Client: My target is a winged helix-turn-helix transcriptional regulator from a Nanoarchaeota archaeon: MESEELIGYIYSSSLRRDVIKFLEKNTRARPIEIAKSIGKYQSHISNVLIAFEKEGLVKCITPQKRTWRVYTLTEVGKNVSKRL

The starting design is an antibody Fv, numbered sequentially along each chain: VH: DVQLQESGPGLVKPSQSLSLTCTVTGYSITSGRAQNWIRQFPGNELEWMGYISSSGSTSYNPSLKSRISITRDTSKNQFFLQLNPVTTEDTATYYCARSLGFRSALGYWGQGTLVTVSA VL: DIKMTQSPSLMSASPGEKVTMTCSASSSIDYVYWYQQKPRSSPKPWIYLTSRLMSGVPARFSGSGSGTSYSLTISSMEAEDAATYYCQQVQTLPFTFGAGTKLEIK

Modelled complex:
């Protein structure tokens, strides 16, 4: 069950919406893949993903890799994406 | 400095209402994170009771749904717990706490206040 | 409700000993959160996102796990680590805690 504020946090930024939607469609992705698809710098995507991870929306499934990180939506993130 | 402090009566009779106040300093309760009530029973079990979000929306533990109310006064930067009616099984230490994110740890806790429910 | 089961409920360790305690969830979760509590004190956030240490937590602590199985490890026990440790899930409402593992120093 997702709070109205979590939904608003994502809706307030087109970048946040685009990242969530990309992961919904593609199940998993590296920051560079998202950046290419959305037309943004990789550093911007990485910062969004780091913030999303702290909020519990995404998970790094390759945490042992320092230079190659792959992200997926958590169950919370999947539930939020259905409401976007 | 972030600080949460619980206050209220330490003794309540069965069938009456338990009312507690959490006074918050160091951040605004309208600033993006949920304010929570947790209790710890004499056997040390922790129970999440519910939260009130920064916009005023509430979510409650279903085990308490008919008895719990969480409200706030944004002008005083306070939020409140009401549990009605209480039984001796509601004897516990009550904590208020702030989450670190929408689905994240409880990062800041008050010191707790013991409430004893006895005839 | 997701039930969080901690094991053991009580354990002892000598200074320098490696300590591992477990937390299992009744269904798969993405993250676990750990709290340390000492007598007459409120719980303190200790480990978040399964494996990240809160600020000020000694590096001898670590967290790991996935799915339904999670653990907290102390690489070398110190007297100050004697406390009760709780795990928590915050993925599904109601949020739930484990019953705790009490860790004593020998």
């Amino acid at each position: 069950m997702e709070s109205e504020e979590l939904i608003g946090y994502i809706y307030s930024s087109s970048l946040r919406r685009d990242v969530i939607k990309f992961l919904e469609k593609n199940t998993r992705a590296r920051p560079i893949e998202i950046a290419k698809s959305i037309g943004k710098y990789q550093s911007h995507i990485s910062n969004v993903l780091i913030a999303f991870e702290k909020e519990g929306l995404v998970k790094c499934i390759t945490p042992q890799k320092r230079t190659w990180r792959v992200y997926t939506l958590t169950e919370v993130g999947k539930n939020v994406s259905k409401r976007l | 400095d972030v600080q949460l402090q619980e206050s209220g009566p330490g003794l309540v009779k069965p069938s009456q209402s338990l009312s507690l106040t959490c006074t918050v300093t160091g951040y605004s309760i309208t600033s993006g994170r949920a304010q929570n009530w947790i209790r710890q029973f004499p056997g040390n079990e922790l129970e999440w009771m519910g939260y009130i979000s920064s916009s005023g929306s509430t979510s409650y533990n279903p085990s308490l749904k008919s008895r719990i109310s969480i409200t706030r006064d944004t002008s005083k930067n306070q939020f409140f717990l009401q549990l009605n009616p209480v039984t001796t099984e509601d004897t516990a230490t009550y904590y208020c706490a702030r989450s670190l994110g929408f689905r994240s740890a409880l990062g800041y806790w008050g010191q707790g206040t013991l409430v004893t429910v006895s005839a | 409700d997701i039930k969080m089961t901690q094991s053991p409920s009580l354990m002892s360790a000598s200074p320098g000993e490696k300590v591992t305690m477990t937390c299992s969830a009744s269904s798969s979760i993405d993250y676990v959160y750990w709290y340390q509590q000492k007598p007459r004190s409120s719980p303190k956030p200790w480990i978040y996102l399964t494996s990240r240490l809160m600020s000020g937590v000694p590096a001898r602590f670590s967290g790991s796990g996935s799915g339904t199985s999670y653990s907290l490890t102390i690489s070398s026990m110190e007297a100050e680590d004697a406390a009760t440790y709780y795990c928590q899930q915050v993925q599904t409402l109601p949020f739930t805690f484990g019953a705790g593992t009490k860790l004593e120093i020998k």

How does it sit?

Consultant: All structures and outcomes here are computed predictions, not laboratory measurements. Heavy-chain S53, S54 and S55 in CDR-H2 hydrogen-bond to target E5. In CDR-H3, heavy-chain F102 lies against target helix residues E5, L6, Y9 and E55, while heavy-chain R103 reaches target M1, E55 and V76. Light-chain D30 and Y31 in CDR-L1 meet target K59 on a strand, and light-chain R52 in CDR-L2 forms a salt bridge with target E53.

Client: What about light-chain L49G and S51N, in CDR-L2? L49 rests on target E53, and S51 has no stable contact.

Consultant: Predicted affinity is about the same, so the starting design remains the running best. Neither new residue engages the target, which suggests the leucine contact is dispensable.

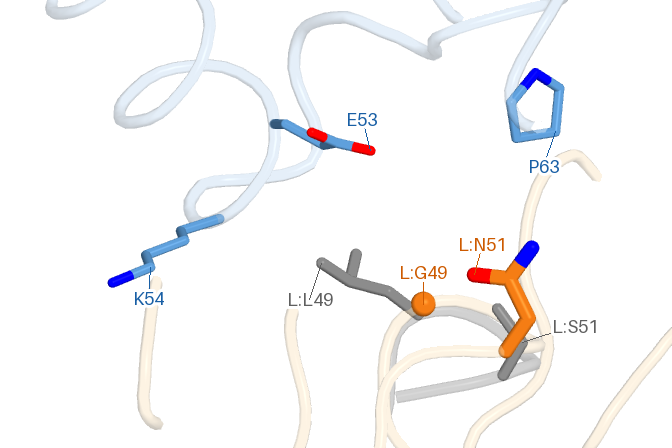
Light-chain L49G and S51N near target E53, K54 and P63, with old side chains gray, new ones orange and target residues blue. These views use one predicted model apiece and draw its polar contacts as dashes; some don't hold up in repeat predictions, and the text doesn't count them.

Client: And heavy-chain S99H and A105I with light-chain Y31F and S51N? Only Y31 has stable contacts, lying against target K59 and hydrogen-bonding to the target V58 backbone.

Consultant: Predicted affinity is higher, and all four substitutions enter the running best. Lacking the hydroxyl, light-chain F31 loses the hydrogen bond, but its ring covers target K59 and T74. The other three make no lasting contact. Nonpolar packing or altered loop shape may help, though no substitution can take the credit alone.

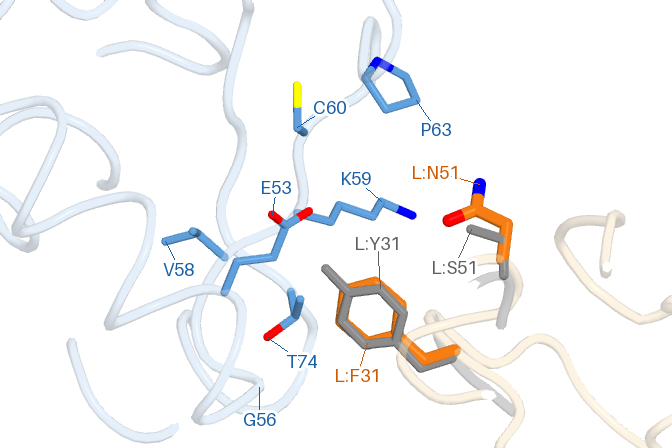
Light-chain Y31F and S51N, with target E53, V58, K59 and T74.

Client: How about heavy-chain R33K with light-chain Q91Y? R33 in CDR-H1 forms a salt bridge with target E55, and Q91 in CDR-L3 touches target E75.

Consultant: The pair is predicted to be very harmful, and the mutant cannot be placed reliably on the target. Lysine keeps the charge but may lack the reach, or tyrosine may be too bulky.

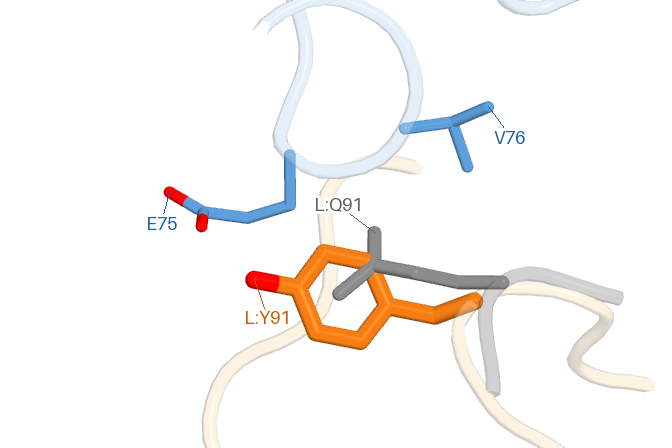
Light-chain Q91Y beside target E75 and V76, with the mutant laid onto the earlier design's pose.

Client: What of heavy-chain F102L and R103K? F102 contacts target E5, L6, Y9 and E55, and R103 touches target M1 and V76. Both backbones hydrogen-bond to target E55.

Consultant: Predicted affinity is far lower, with no dependable binding geometry. Hydrophobicity and charge are preserved, so the flat shape of the ring, the guanidinium group or both may matter.

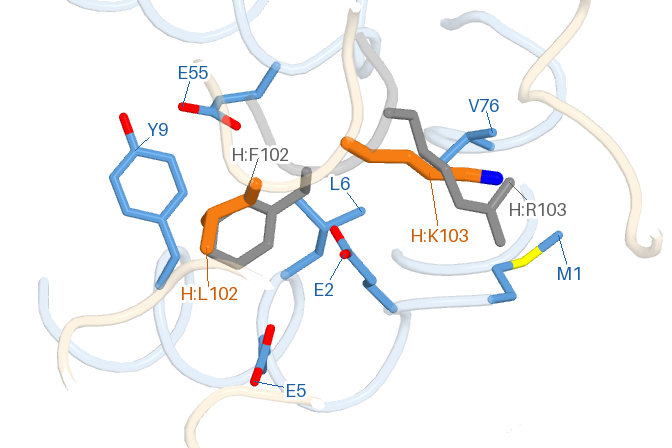
Heavy-chain F102L and R103K, with target M1, E5, L6, Y9, E55 and V76.

Client: Take heavy-chain S53D, G101E and F102Y with light-chain F31Y. S53 hydrogen-bonds to target E5, G101 grazes target K54 and E55, F102 occupies its helical patch, and F31 covers target K59 and T74.

Consultant: This is computed to be strongly unfavorable. The antibody shifts, and heavy-chain Y102 leaves target Y9 and hydrogen-bonds to target E2 and S3. Heavy-chain D53 and S55 make no bonds to target E5, and heavy-chain E101 sits close to target E55. Light-chain Y31 regains its bond to target V58. Repulsion between the added acids and the target's glutamates is a plausible contributor.

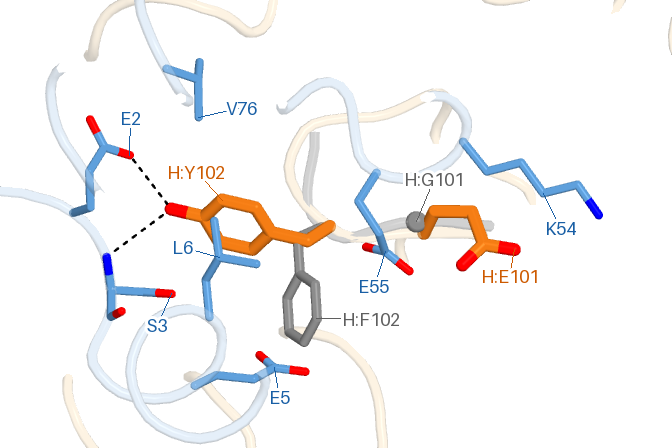
Heavy-chain F102Y and G101E, with target E2, S3, L6, K54 and E55.

Client: What happens with light-chain L49G and L93V? L49 still rests on target E53, and L93 in CDR-L3 brushes target M1.

Consultant: The pair is predicted to be helpful and joins the running best. Neither new residue holds a contact, but light-chain F31, Y48 and N51 gain packing against target G56, K54 and Q64, respectively. Smaller side chains may let their neighbors settle closer. Since L49G also appears in the earlier neutral mutant, the gain may depend on L93V or on the changed background.

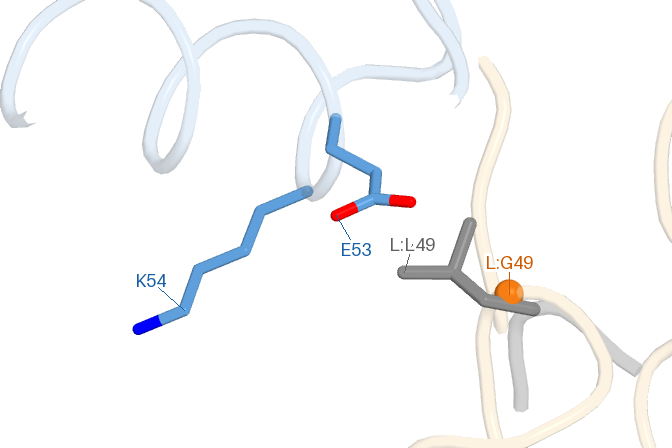
Light-chain L49G beside target E53 and K54.

Client: And heavy-chain Q35W, in CDR-H1, with light-chain V93Q? Neither old residue has a stable target contact.

Consultant: Predicted affinity is higher, making this mutant the running best. The new residues do not engage the target either, so contacts leave the gain unexplained.

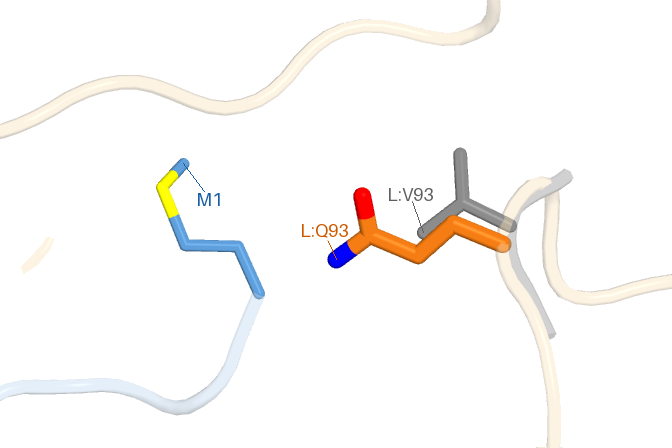
Light-chain V93Q, with target M1.

Client: Consider heavy-chain S55R and T58G with light-chain Y33R and R52S. S55 hydrogen-bonds to target E5, T58 has no steady partner, and Y33 skims target K54, E55 and G56. R52 pairs with target E53, though near the like charge of target R69.

Consultant: That set is predicted to be very harmful. Heavy-chain R55 only brushes target E4 and E5, the other new residues hold no contact, and heavy-chain S53 also loses its bond to E5. Giving up both the serine bonds and the salt bridge probably contributes.

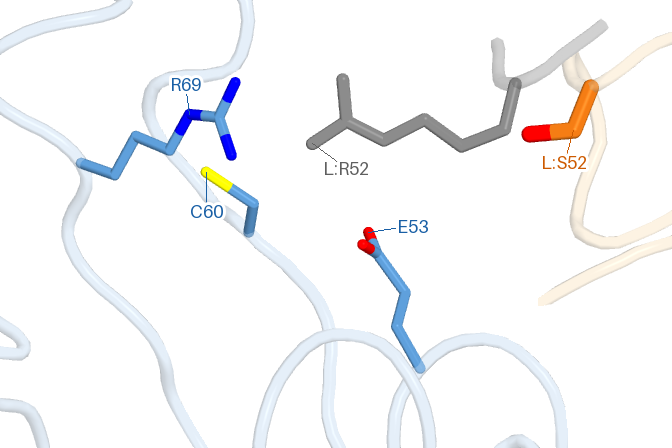
Light-chain R52S, with target E53, C60 and R69.

Client: What about heavy-chain G32E, S55A, R103K and I105L? G32 grazes target E5, S55 bonds to it, and I105 grazes target K54. R103 now forms a salt bridge with target E2, besides contacting target E55 and V76.

Consultant: Predicted affinity is much lower, and no trustworthy placement emerges. Removing a hydroxyl and adding an acid near target E5 could both hurt, as could shortening the arginine.

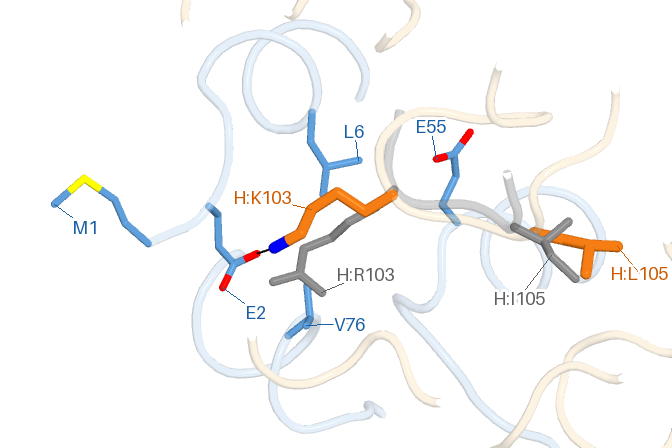
Heavy-chain R103K and I105L, with target E2, E55 and V76.

Client: How do heavy-chain F102R and I105V fare? F102 lies on target E5, L6, Y9 and E55, while I105 just reaches target K54.

Consultant: They are computed to be strongly unfavorable. Heavy-chain R102 touches the same residues and adds a salt bridge to target E55, while V105 has no stable contact. However, heavy-chain S55 loses a bond to target E5, and heavy-chain S104 trades its bond to target E55 for one to K54. The patch seems to prefer a nonpolar ring even to a complementary charge, though the valine may share the blame.

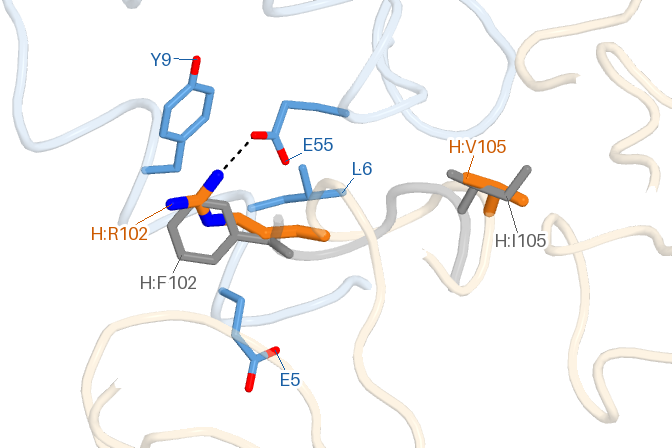
Heavy-chain F102R and I105V, with target E5, L6, Y9 and E55.

Client: And heavy-chain G101P with light-chain N51T? G101 lightly touches target E55, and N51 rests against target Q64.

Consultant: Predicted affinity is far lower, and the mutant's position is uncertain. Proline restricts the backbone and may distort CDR-H3, but the threonine's effect cannot be separated out.

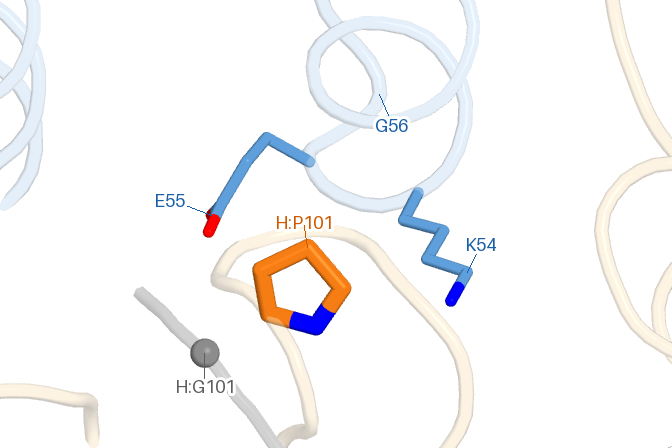
Heavy-chain G101P, with target K54, E55 and G56.

Client: What of heavy-chain G32Y with light-chain F31G? G32 grazes target E5, and F31 now covers target G56 and T74.

Consultant: Together they are predicted to be very harmful. The antibody shifts, with heavy-chain Y32 taking up target E5, L6, Y9 and E55 while heavy-chain F102 loses its packing on the latter two. Light-chain G31 holds no contact. The heavy-chain rings may be competing for one patch just as the light chain loses a support.

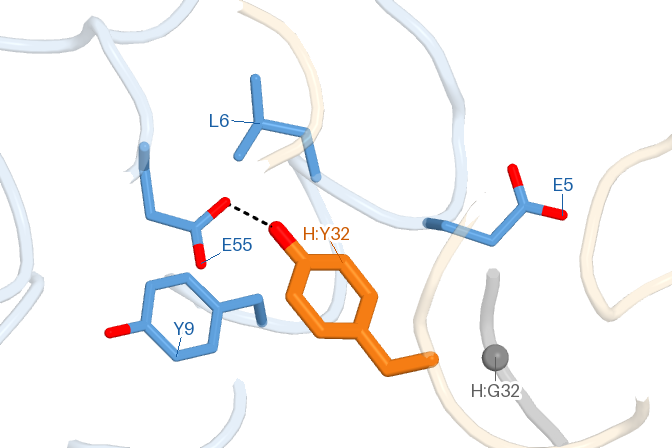
Heavy-chain G32Y, with target E5, L6, Y9 and E55.

Client: Take heavy-chain S54R with light-chain D30S. S54 hydrogen-bonds to target E5. D30 forms a salt bridge with target K59, touches target T74 and bonds to the target E75 backbone.

Consultant: Predicted affinity is much lower, without a credible arrangement of the complex. The likely cause is removing well-matched polar groups from both chains at once.

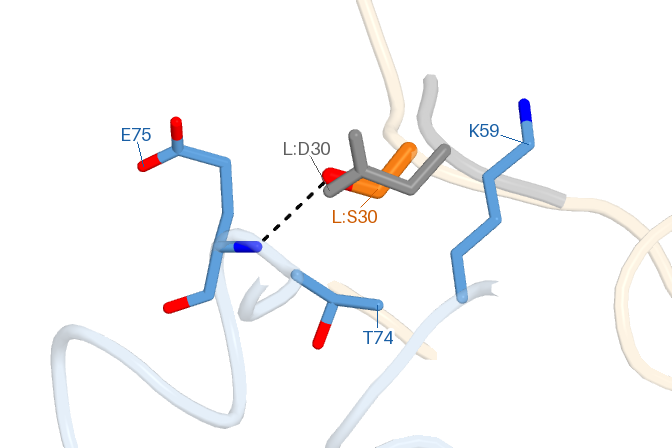
Light-chain D30S, with target K59, T74 and E75.

Client: How about heavy-chain S53H, R103M and S104H with light-chain Y33W? S53 bonds to target E5, R103 pairs with target E2, and the R103 and S104 backbones bond to target E55. Y33 skims target K54, E55 and G56.

Consultant: This mutant is computed to be highly unfavorable, and its contacts cannot be assigned with confidence. Methionine cannot form the salt bridge, and the larger rings may crowd the interface.

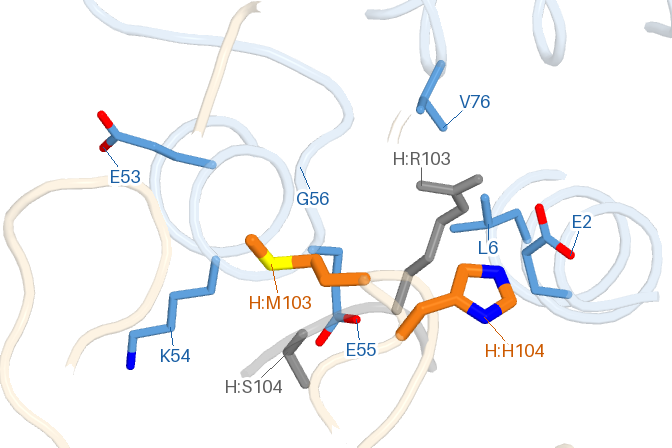
Heavy-chain R103M and S104H, with target E2, K54, E55 and V76.

Client: And heavy-chain G101Y with light-chain Y48D? G101 brushes target E55, and the framework residue Y48 lies against target K54.

Consultant: Predicted affinity is lower. Heavy-chain Y101 packs against target K54 and E55, but light-chain D48 finds no stable partner. Heavy-chain S104 loses its backbone bond to target E55, and that of R103 rearranges. The new packing apparently fails to repay these changes.

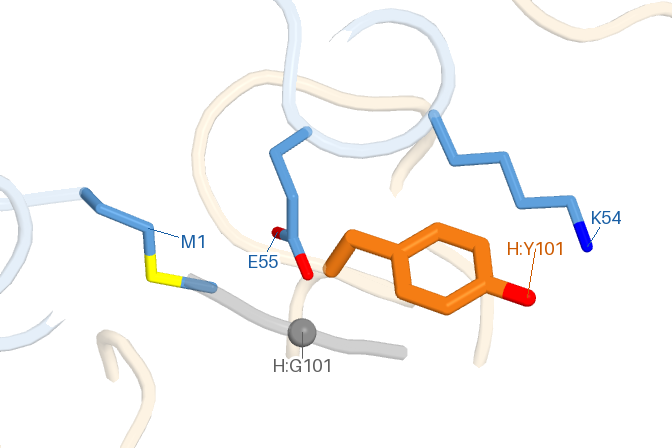
Heavy-chain G101Y, with target M1, K54 and E55.

Client: What about heavy-chain G101A with light-chain F31L? G101 brushes target E55, and F31 covers target G56 and T74.

Consultant: The pair is predicted to be very harmful. Light-chain L31 keeps the same partners and heavy-chain A101 presses on target E55, but heavy-chain R103 and S104 lose their backbone bonds to that glutamate. Even a methyl group may disturb this loop. Size alone is no explanation, since the tyrosine mutant suffers less, and the leucine may contribute.

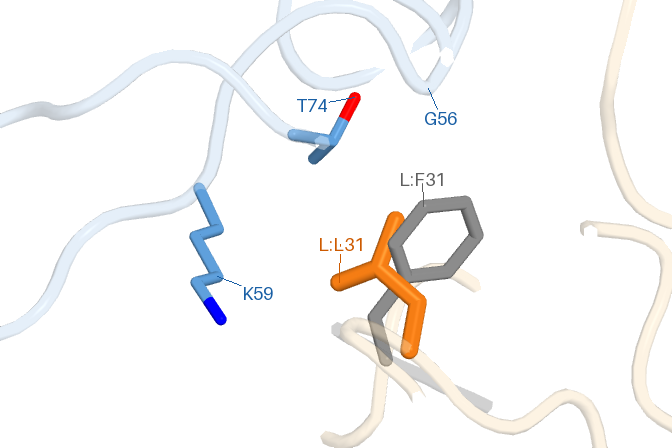
Light-chain F31L, with target G56, K59 and T74.

Client: Which design comes out best overall?

Consultant: It carries heavy-chain Q35W, S99H and A105I with light-chain Y31F, L49G, S51N and L93Q. Its predicted affinity is far higher than the starting design's, and its interface is modelled with confidence: VH: DVQLQESGPGLVKPSQSLSLTCTVTGYSITSGRAWNWIRQFPGNELEWMGYISSSGSTSYNPSLKSRISITRDTSKNQFFLQLNPVTTEDTATYYCARHLGFRSILGYWGQGTLVTVSA VL: DIKMTQSPSLMSASPGEKVTMTCSASSSIDFVYWYQQKPRSSPKPWIYGTNRLMSGVPARFSGSGSGTSYSLTISSMEAEDAATYYCQQVQTQPFTFGAGTKLEIK

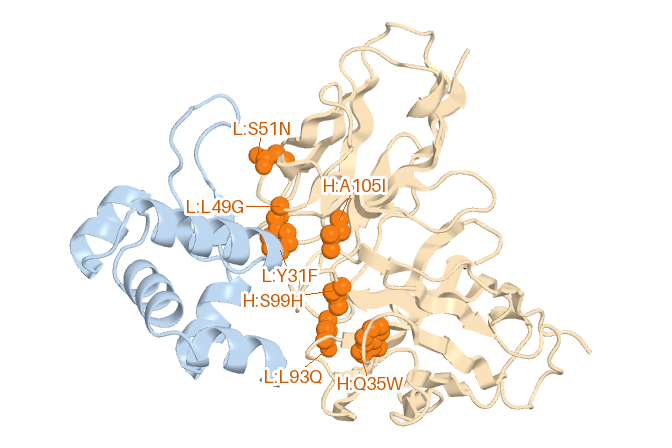
The final complex, with the target pale blue, the binder pale orange and side chains that differ from the start as orange spheres.

Client: So what does this target want from a binder?

Consultant: The predictions favor a heavy chain fitted to the target's glutamates. Small hydroxyl side chains at heavy-chain 53 to 55 bond to target E5, arginine at 103 pairs with target E2, and the backbone of 102 to 104 bonds to target E55, probably helped by glycine at 101. Phenylalanine at heavy-chain 102 suits the patch around target L6 and Y9.

On the light chain, they favor aspartate at 30 for target K59, phenylalanine at 31 for target G56 and T74, tyrosine at 48 for target K54, asparagine at 51 for target Q64, and arginine at 52 for target E53.

Because the substitutions come in groups, these preferences are inferences. The predicted gains mostly involve positions around the main contacts. The predictions disfavor acids near target E5 or E55, bulky replacements for the CDR-H2 serines, a competing ring at heavy-chain 32, and even conservative substitutions at heavy-chain 101 to 103.